The target is a head-tail connector protein from bacteria, and the sequence shown may be only one domain of it.

Target sequence: MPIVDLETVKKHLRVFHEDEDVEIGLYRDAAESIVTQHLDREVVAVGETPSAADGIAATPAIVSAILLVTGDLYE

Starting binder, a 71-residue minibinder: QEAAALSDDELDEIFKLAIAILILMIERAKKEIENSGSASSAEEAYYRKARRALRRLIRRYRRFLRRRRAQ

This is the structural model for those sequences.
């Protein structure tokens, strides 16, 4: 249940093949795990409803930060 | 086609959050290496990669701040 799906990450990185999907997914998953830890609450994808009372849907800043971190790790 | 430009305040928020994420990633990776007592080459490579990513991101943030002040 990722905050940012793999296809969105790959479009940001301009990667159009599948050869590195596991690696890219690991970077995205790590960034998302840290976001949840840093905000100390459930964060769900844009347009989804959190299950926890203090949960939030990702903001554009959260999505952009995940993409920026993932991209820097991938380079 | 032209997408709406992000404001300087929005960009600042994004940089600060991305930097915080990388700092926490580095701390977590360091703890995992220390707790295992014997880090794999993959764990060490990830740690070094995260540190390089942080240095690059801080340089970009400093450039952003300089451009913002020059306006």
């Amino acid at each position: 249940m990722p905050i940012v799906d793999l296809e969105t990450v790959k479009k940001h990185l301009r990667v159009f093949h599948e050869d590195e999907d596991v690696e890219i997914g690991l970077y995205r998953d790590a960034a998302e795990s840290i976001v949840t830890q840093h905000l100390d609450r459930e964060v769900v994808a844009v347009g989804e409803t959190p299950s926890a009372a203090d949960g939030i849907a990702a903001t554009p800043a959260i999505v952009s930060a995940i993409l920026l971190v993932t991209g820097d790790l991938y380079e | 086609q032209e997408a709406a430009a992000l404001s300087d305040d929005e960009l600042d928020e994004i940089f600060k959050l991305a930097i915080a994420i990388l700092i926490l990633m580095i701390e977590r990776a360091k703890k995992e290496i220390e707790n295992s007592g014997s880090a794999s080459s993959a764990e060490e490579a990830y740690y070094r990669k995260a540190r390089r990513a942080l240095r690059r991101l801080i340089r970009r943030y400093r450039r952003f701040l300089r451009r913002r002040r020059a306006q």

Everything said here about structure or binding is the output of a computational model judging predicted interfaces; nothing has been measured at the bench.

The first variant carries two substitutions in the starting design, I14L on helix 1 and A53F on helix 2. Their likely effect is that predicted binding gets much weaker, so the starting design remains the parent sequence. In the parent, the binder's Ile14 rests on the target's Ala61 and Ser64, and its Ala53 sits against the target's Asp72. With both changes in place, the model no longer settles on a trustworthy placement, so there are no new contacts to read. One possible reason is that Phe is far larger than Ala and may not fit beside Asp72, but the pair was tried together and neither change can be singled out.

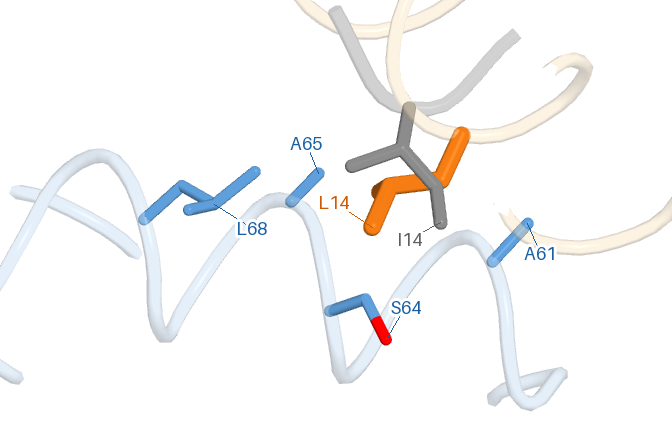
Close-up of I14L, with the old side chain in gray, the new one in orange and the target's Ala61, Ser64, Ala65 and Leu68 in blue. In every panel, a dashed line is a polar contact in that particular model; the text goes by what most predictions agree on, which may be fewer bonds.

The second variant returns to position 14 with I14V and adds K49R on helix 2. The interaction between the target and this variant is predicted to benefit, and it becomes the new parent sequence. Val14 keeps the binder's contacts with the target's Ala61 and Ser64 and also reaches Ala65. Lys49 had one hydrogen bond, to the backbone of the target's Leu73; Arg49 bonds to the backbone of both Leu73 and Tyr74, and to Tyr27 as well. Nearby, the binder's Arg52 gains a hydrogen bond to the backbone of Glu75, and Ala53 now touches Leu73. Arg can form more hydrogen bonds than Lys, which probably helps here, though the two substitutions were not tested apart.

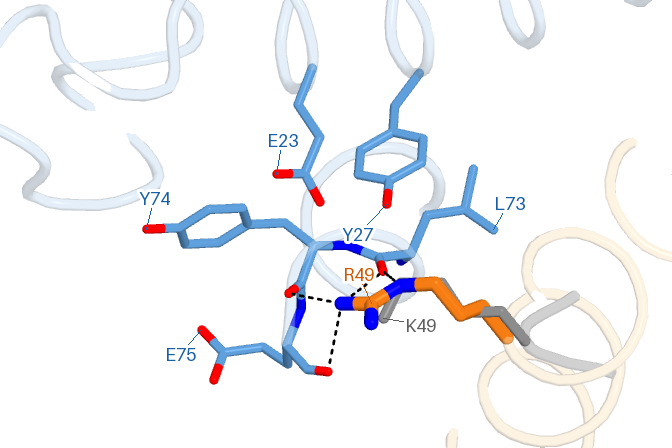
Close-up of K49R near the target's Glu23, Tyr27, Leu73, Tyr74 and Glu75.

Next come three hydrophobic swaps: L17F and A18I on helix 1, and L57I on helix 2. Binding of this binder to the target, given all three, is predicted to drop sharply, and the parent sequence stays. In the parent, Leu17 contacts the target's Ile62 and Ala65, Ala18 nestles against Ala65 and Leu68, and Leu57 covers Leu68. The model offers no reliable arrangement for the replacements. All three remain greasy, so lost hydrophobicity is an unlikely explanation; the added bulk at positions 17 and 18 may be harder to fit, but the contacts cannot confirm that.

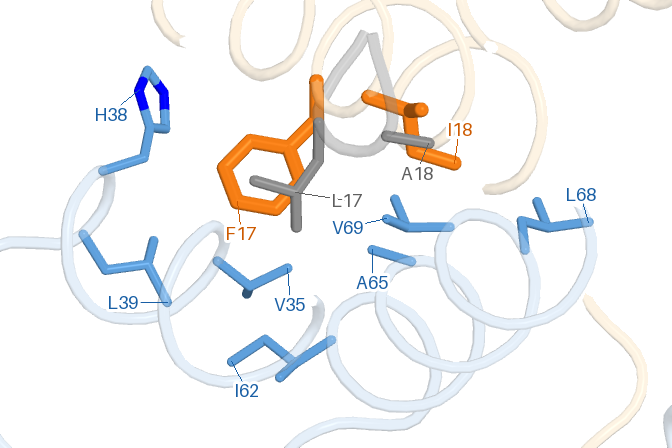
Close-up of L17F and A18I, with the target's Val35, His38, Leu39, Ile62, Ala65, Leu68 and Val69.

The fourth variant combines L24I on helix 1 with R60E on helix 2. Once it is adopted, the binder is expected to bind the target much more loosely, so the parent sequence is kept. Leu24 lies on the target's Ile34 and His38, while Arg60 forms a salt bridge with the target's Asp72. R60E puts a negative charge where a positive one had paired with Asp72, and repulsion is a plausible cause of the loss. L24I is a milder change, but its own share is unknown, and the interface is not confidently placed.

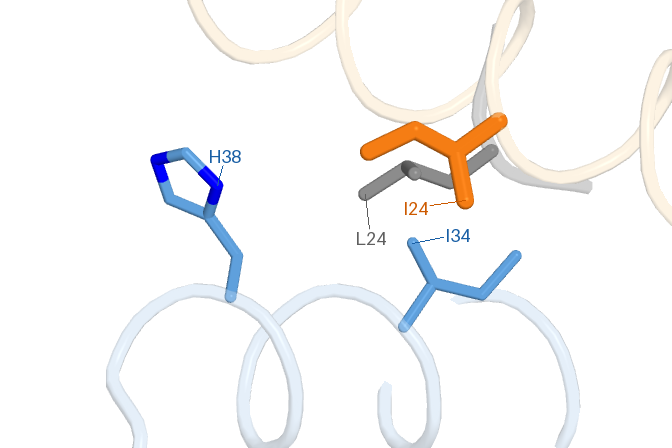
Close-up of L24I beside the target's Ile34 and His38.

L22W and R28E, both on helix 1, make up the following variant. For it, the interface with the target is predicted to bind far worse, and the parent sequence is unchanged. Leu22 packs against the target's Val69 and Leu73. Arg28 hydrogen-bonds to Ser33 and Gln37 and lies along Ile34. The computed pose cannot be trusted once both are replaced. Trp is much bulkier than Leu, and Glu reverses Arg's charge; either could disturb the fit, and this test does not say which does.

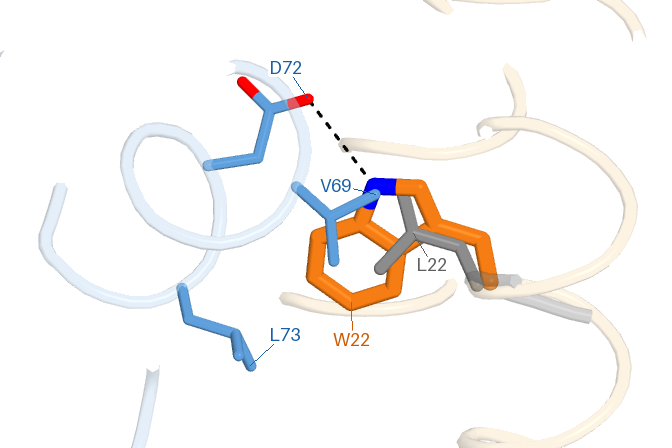
Close-up of L22W near the target's Val69, Asp72 and Leu73.

The sixth variant changes three helix 2 residues: Y46W, L57A and R60L. The likely effect is that predicted binding gets much weaker, and the parent sequence carries on. Tyr46 stacks on the target's Tyr27, Leu57 covers Leu68, and Arg60 is paired with Asp72. The variant again lacks a dependable pose. Two of the losses are easy to describe: L57A trims a hydrophobic contact, and R60L removes the charge that met Asp72. These probably contribute, though the role of Y46W cannot be separated out.

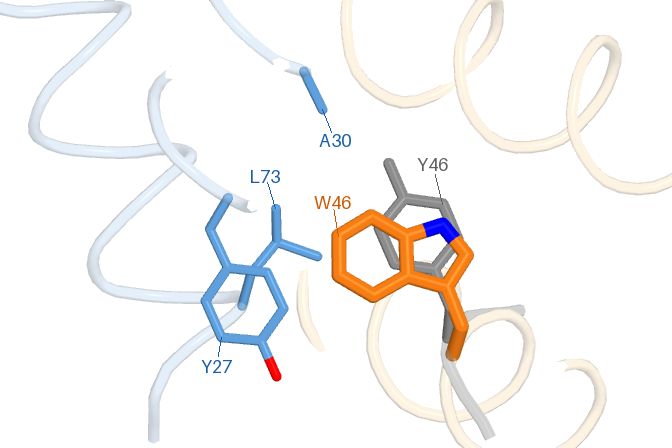
Close-up of Y46W, the variant laid onto the parent's pose, with the target's Tyr27, Ala30 and Leu73.

A18G on helix 1 is then joined by A53S and R56Y on helix 2. The interaction between the target and this variant is predicted to suffer badly, leaving the parent sequence in place. Ala18 touches the target's Ala65 and Leu68, Ala53 touches Asp72 and Leu73, and Arg56 lies against Glu75. No replacement contacts can be read with confidence. R56Y gives up a positive charge next to an acidic residue, which may matter, but the two small changes could also contribute.

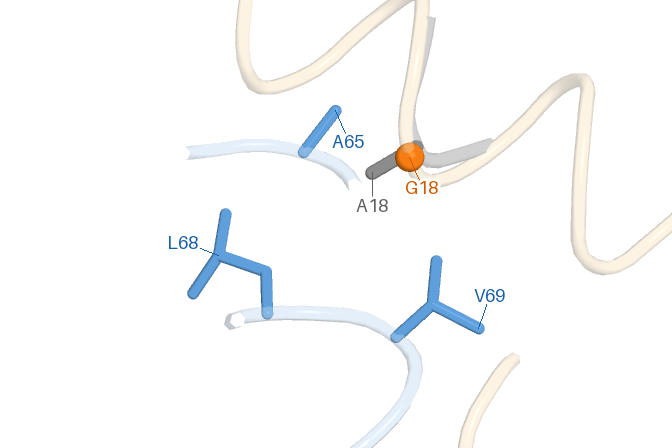
Close-up of A18G, the variant laid onto the parent's pose, with the target's Ala65, Leu68 and Val69.

The next pair replaces two arginines on helix 2 with aromatics, R56W and R60Y. Binding to the target, given both, is predicted to drop steeply, so the parent sequence stands. Arg56 sits by the target's Glu75, and Arg60 holds its salt bridge with Asp72. Neither Trp nor Tyr carries a positive charge, so the likeliest explanation is that two acidic target residues lose their partners together. The model finds no pose firm enough to show more.

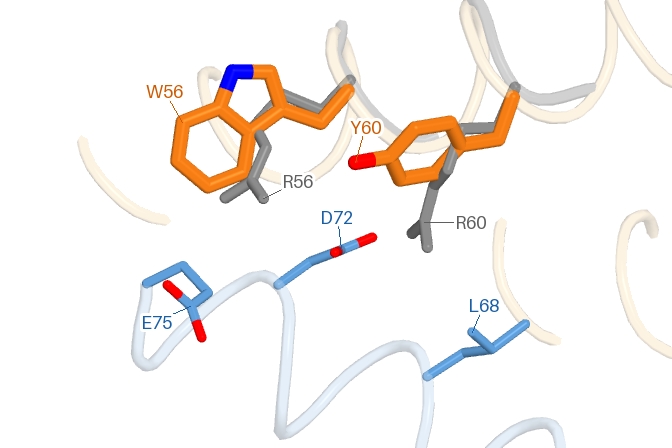
Close-up of R60Y and R56W, the variant laid onto the parent's pose, near the target's Leu68, Asp72 and Glu75.

The ninth variant brings E2F in the loop before helix 1, with F15Y and A20T on that helix. Once it is adopted, the binder is predicted to bind the target more tightly, and it becomes the new parent sequence. Glu2 and Phe15 had no lasting contact with the target, and Ala20 only grazed His38. Now Phe2 covers Ser64, Tyr15 meets Leu68, and Thr20 rests properly on His38. Larger side chains at the edge of the interface plausibly add contact area, but the three substitutions share the credit.

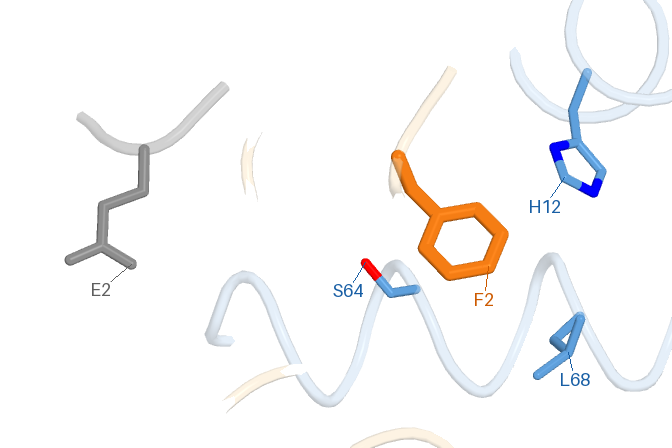
Close-up of E2F, the old binder laid onto the new pose, with the target's His12, Ser64 and Leu68.

Against this new parent, A18I on helix 1 is paired with R60L on helix 2. For this variant, the interface with the target is predicted to bind far worse, and the parent sequence holds. Ala18 still touches the target's Ala65 and Leu68, and Arg60 still pairs with Asp72. The substituted complex has no reliable pose. Losing the positive charge opposite Asp72 is a likely factor; whether Ile is too large for position 18 remains open.

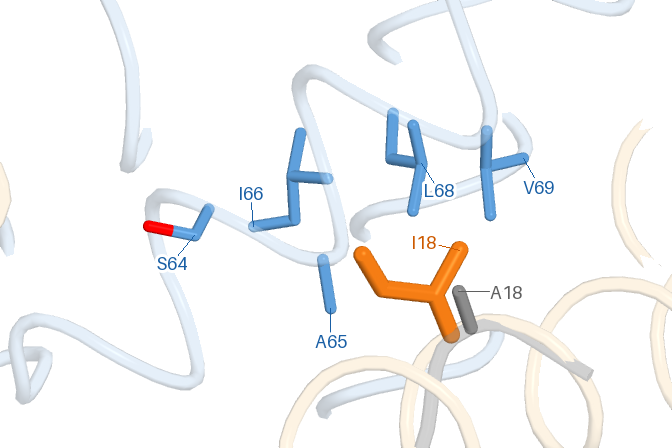
Close-up of A18I, the variant laid onto the parent's pose, with the target's Ser64, Ala65, Ile66, Leu68 and Val69.

The next variant has L24T on helix 1, with E43M and R56K on helix 2. Their likely effect is that predicted binding gets neither stronger nor weaker, and the parent sequence is retained. Thr24 keeps the contact with the target's Ile34 but gives up His38. Position 43 touches nothing on the target before or after. Arg56 had only brushed Asp72 and Glu75, whereas Lys56 forms a salt bridge with Asp72. Elsewhere, the binder's Ala18 loses Ala65 and Leu68, and Leu22 loses Leu73. The new charge pairing may offset those losses.

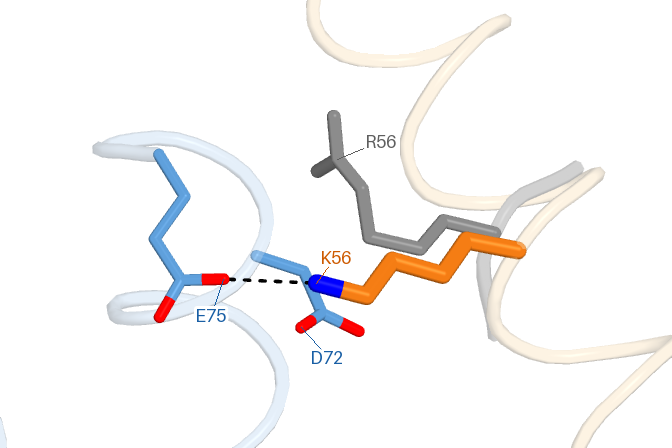
Close-up of R56K beside the target's Asp72 and Glu75.

Q1D, at the start of the chain, is combined with A18G. The interaction between the target and this variant is predicted to be essentially unaffected, so the parent sequence remains. Gln1 had only grazed the target's Lys11 and His12, and Asp1 touches nothing steadily. Gly18 keeps just a faint contact with Ala65 and Val69, where Ala18 had sat firmly on Ala65 and Leu68. The binder's Ile21 now reaches Ala65, which perhaps makes up for the missing methyl group.

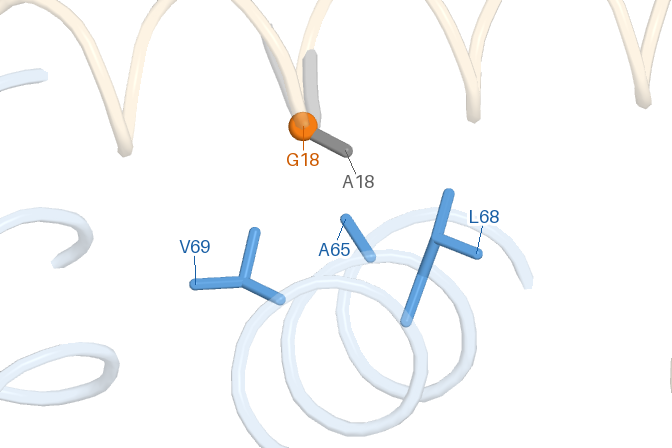
Close-up of A18G near the target's Ala65, Leu68 and Val69.

The following variant pairs M25I on helix 1 with R52M on helix 2. Binding to the target, given both, is predicted to stay about level, and the parent sequence is kept. The contacts look poorer: Met25 spans the target's Ala30, Ala31, Ile34, Val69 and Leu73, while Ile25 keeps only Ala30. Arg52's hydrogen bond to the backbone of Glu75 disappears, since Met's side chain cannot replace it. The contacts do not explain why so much can be lost at so little predicted cost.

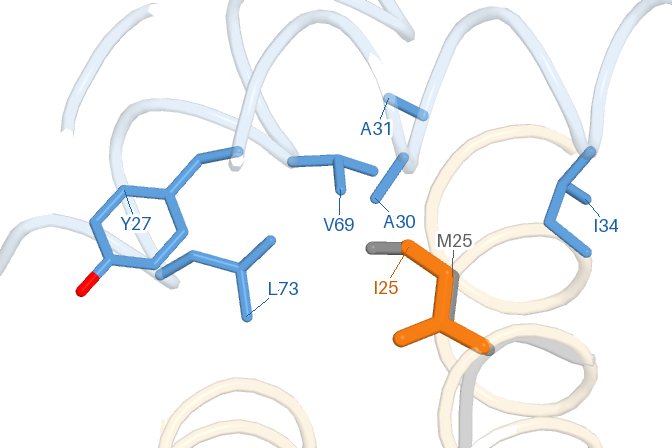
Close-up of M25I with the target's Tyr27, Ala30, Ala31, Ile34, Val69 and Leu73.

F2Y in the loop joins Y46H and L57F on helix 2. Once this variant is adopted, the binder is expected to bind the target about as before, and the parent sequence goes forward unchanged. Tyr2 makes only light contact with the target's Val63, Ser64 and Leu67, and His46 leaves Tyr27 for a slight touch on Ala30. Phe57 stays on Leu68, as a large hydrophobic side chain plausibly can. Ala18 loses Ala65 and Leu68, and Leu22 loses Leu73, so the level result is not obvious from the contacts.

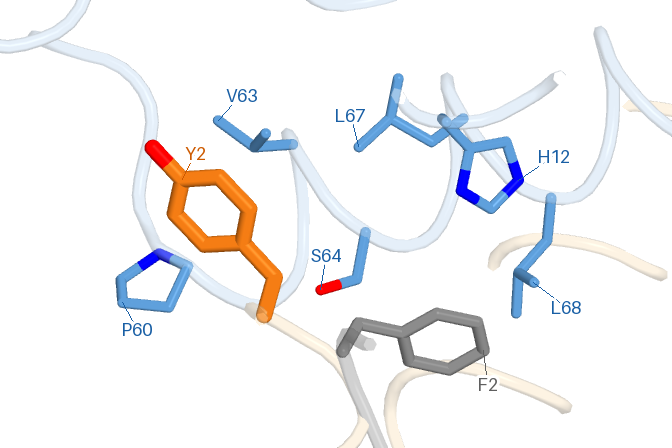
Close-up of F2Y with the target's His12, Pro60, Val63, Ser64, Leu67 and Leu68.

L22A on helix 1 and L57K on helix 2 come next. For this variant, the interface with the target is predicted to bind far worse, and the parent sequence stays. Leu22 covers the target's Val69 and Leu73, and Leu57 covers Leu68. Ala offers much less surface, and Lys places a charge beside a hydrophobic residue, so a weakened greasy core is the probable cause. The uncertain pose prevents a division of blame.

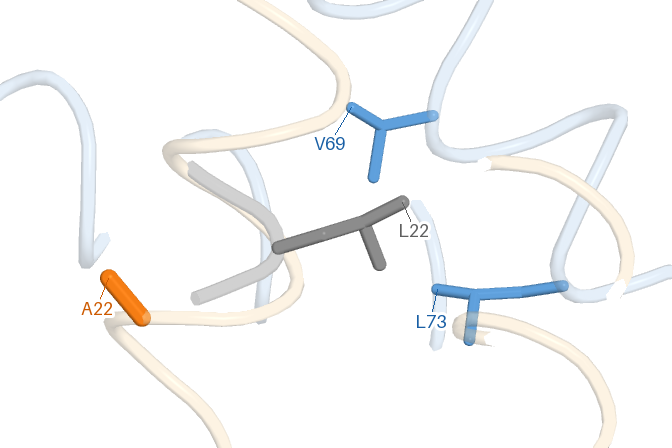
Close-up of L22A, the variant laid onto the parent's pose, near the target's Val69 and Leu73.

Three helix 1 positions change in the next variant: L24T, R28N and E32R. Their likely effect is that predicted binding is neither stronger nor weaker, and the parent sequence persists. Thr24 holds on to the target's Ile34 without His38. Asn28 loses the hydrogen bonds to Ser33 and Gln37 and merely grazes Ile34, as might be expected of a shorter side chain. Position 32 never touches the target. Ala18 also loses Leu68, and the binder's Arg49 no longer lies on Tyr27. Why these losses leave the prediction level is unclear.

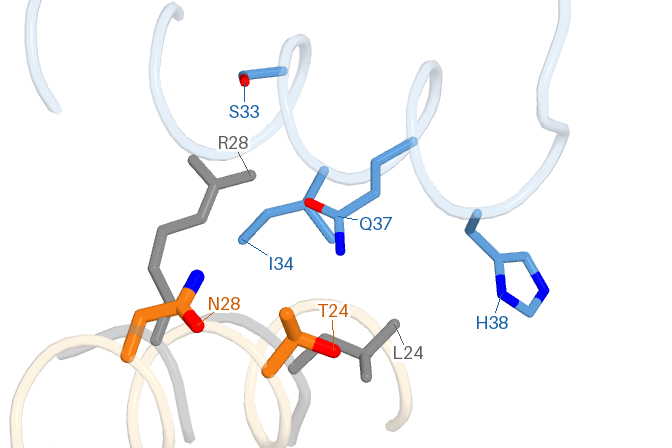
Close-up of R28N and L24T with the target's Ser33, Ile34, Gln37 and His38.

The last variant unites L24Y and R28N on helix 1 with A53Q on helix 2. The interaction between the target and this variant is predicted to suffer severely, and the parent sequence is retained. Leu24 had rested on the target's Ile34 and His38, Arg28 had bonded to Ser33 and Gln37, and Ala53 had sat on Asp72 and Leu73. R28N was tolerated in the preceding combination, so suspicion shifts towards the larger side chains at 24 and 53, without settling between them.

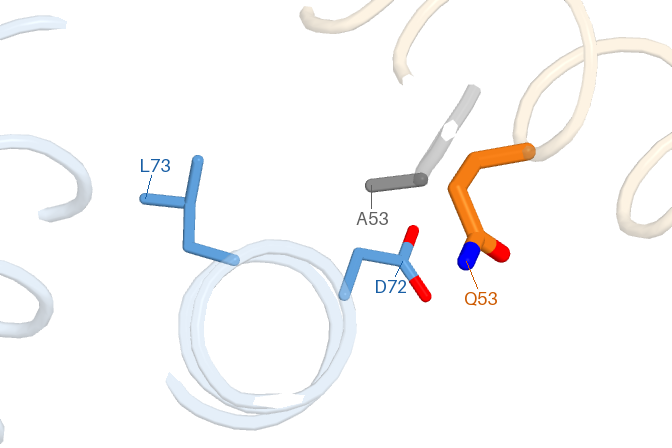
Close-up of A53Q beside the target's Asp72 and Leu73.

The overall best design is therefore the ninth variant, which carries I14V, K49R, E2F, F15Y and A20T relative to the start.

Final binder: QFAAALSDDELDEVYKLAITILILMIERAKKEIENSGSASSAEEAYYRRARRALRRLIRRYRRFLRRRRAQ

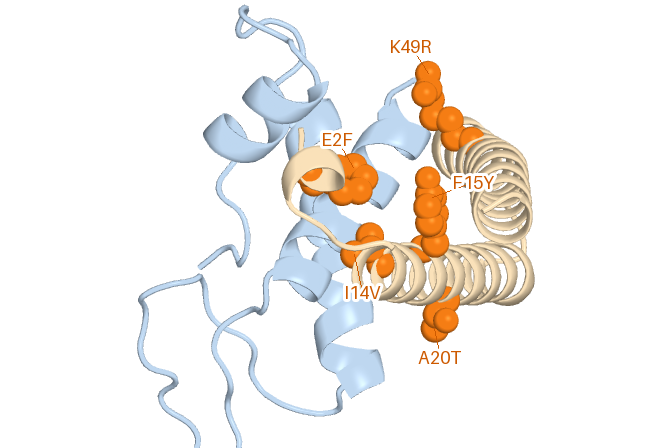
The whole final complex, with the target in pale blue, the binder in pale orange, and the side chains that differ from the start as orange spheres.

Taken together, the predictions favor a binder whose helix 1 lays a hydrophobic stripe over the target's Ala61, Ala65, Leu68, Val69 and Ile34. Val suits position 14, and Leu is the safest choice at 17 and 22. Position 24 accepts Thr as well as Leu, while Ile and Tyr appear only in losing combinations. Position 18 is best kept small: Ile fails in both of its combinations, while Gly gives one failure and one level result. On helix 2, position 57 favors a large hydrophobic residue, with Leu or Phe holding up and Ala, Lys and Ile all found in failed sets.

The target's acidic end, Asp72 and Glu75, calls for positive charge. Arg60 is the clearest case, since every set that replaces it is predicted to bind far worse, although it was never changed alone. Position 56 tolerates Lys but not, in the sets tried, Tyr or Trp. Arg49 is favored for its hydrogen bonds to Tyr27 and the nearby backbone. Ala53 is best left alone, as Phe, Ser and Gln all occur in losing sets. Positions 25, 28, 46 and 52 look more forgiving, though R28E, which reverses the charge, and Y46W each belong to a failed combination. At the edge, Phe2, Tyr15 and Thr20 are favored as a group for the contact they add.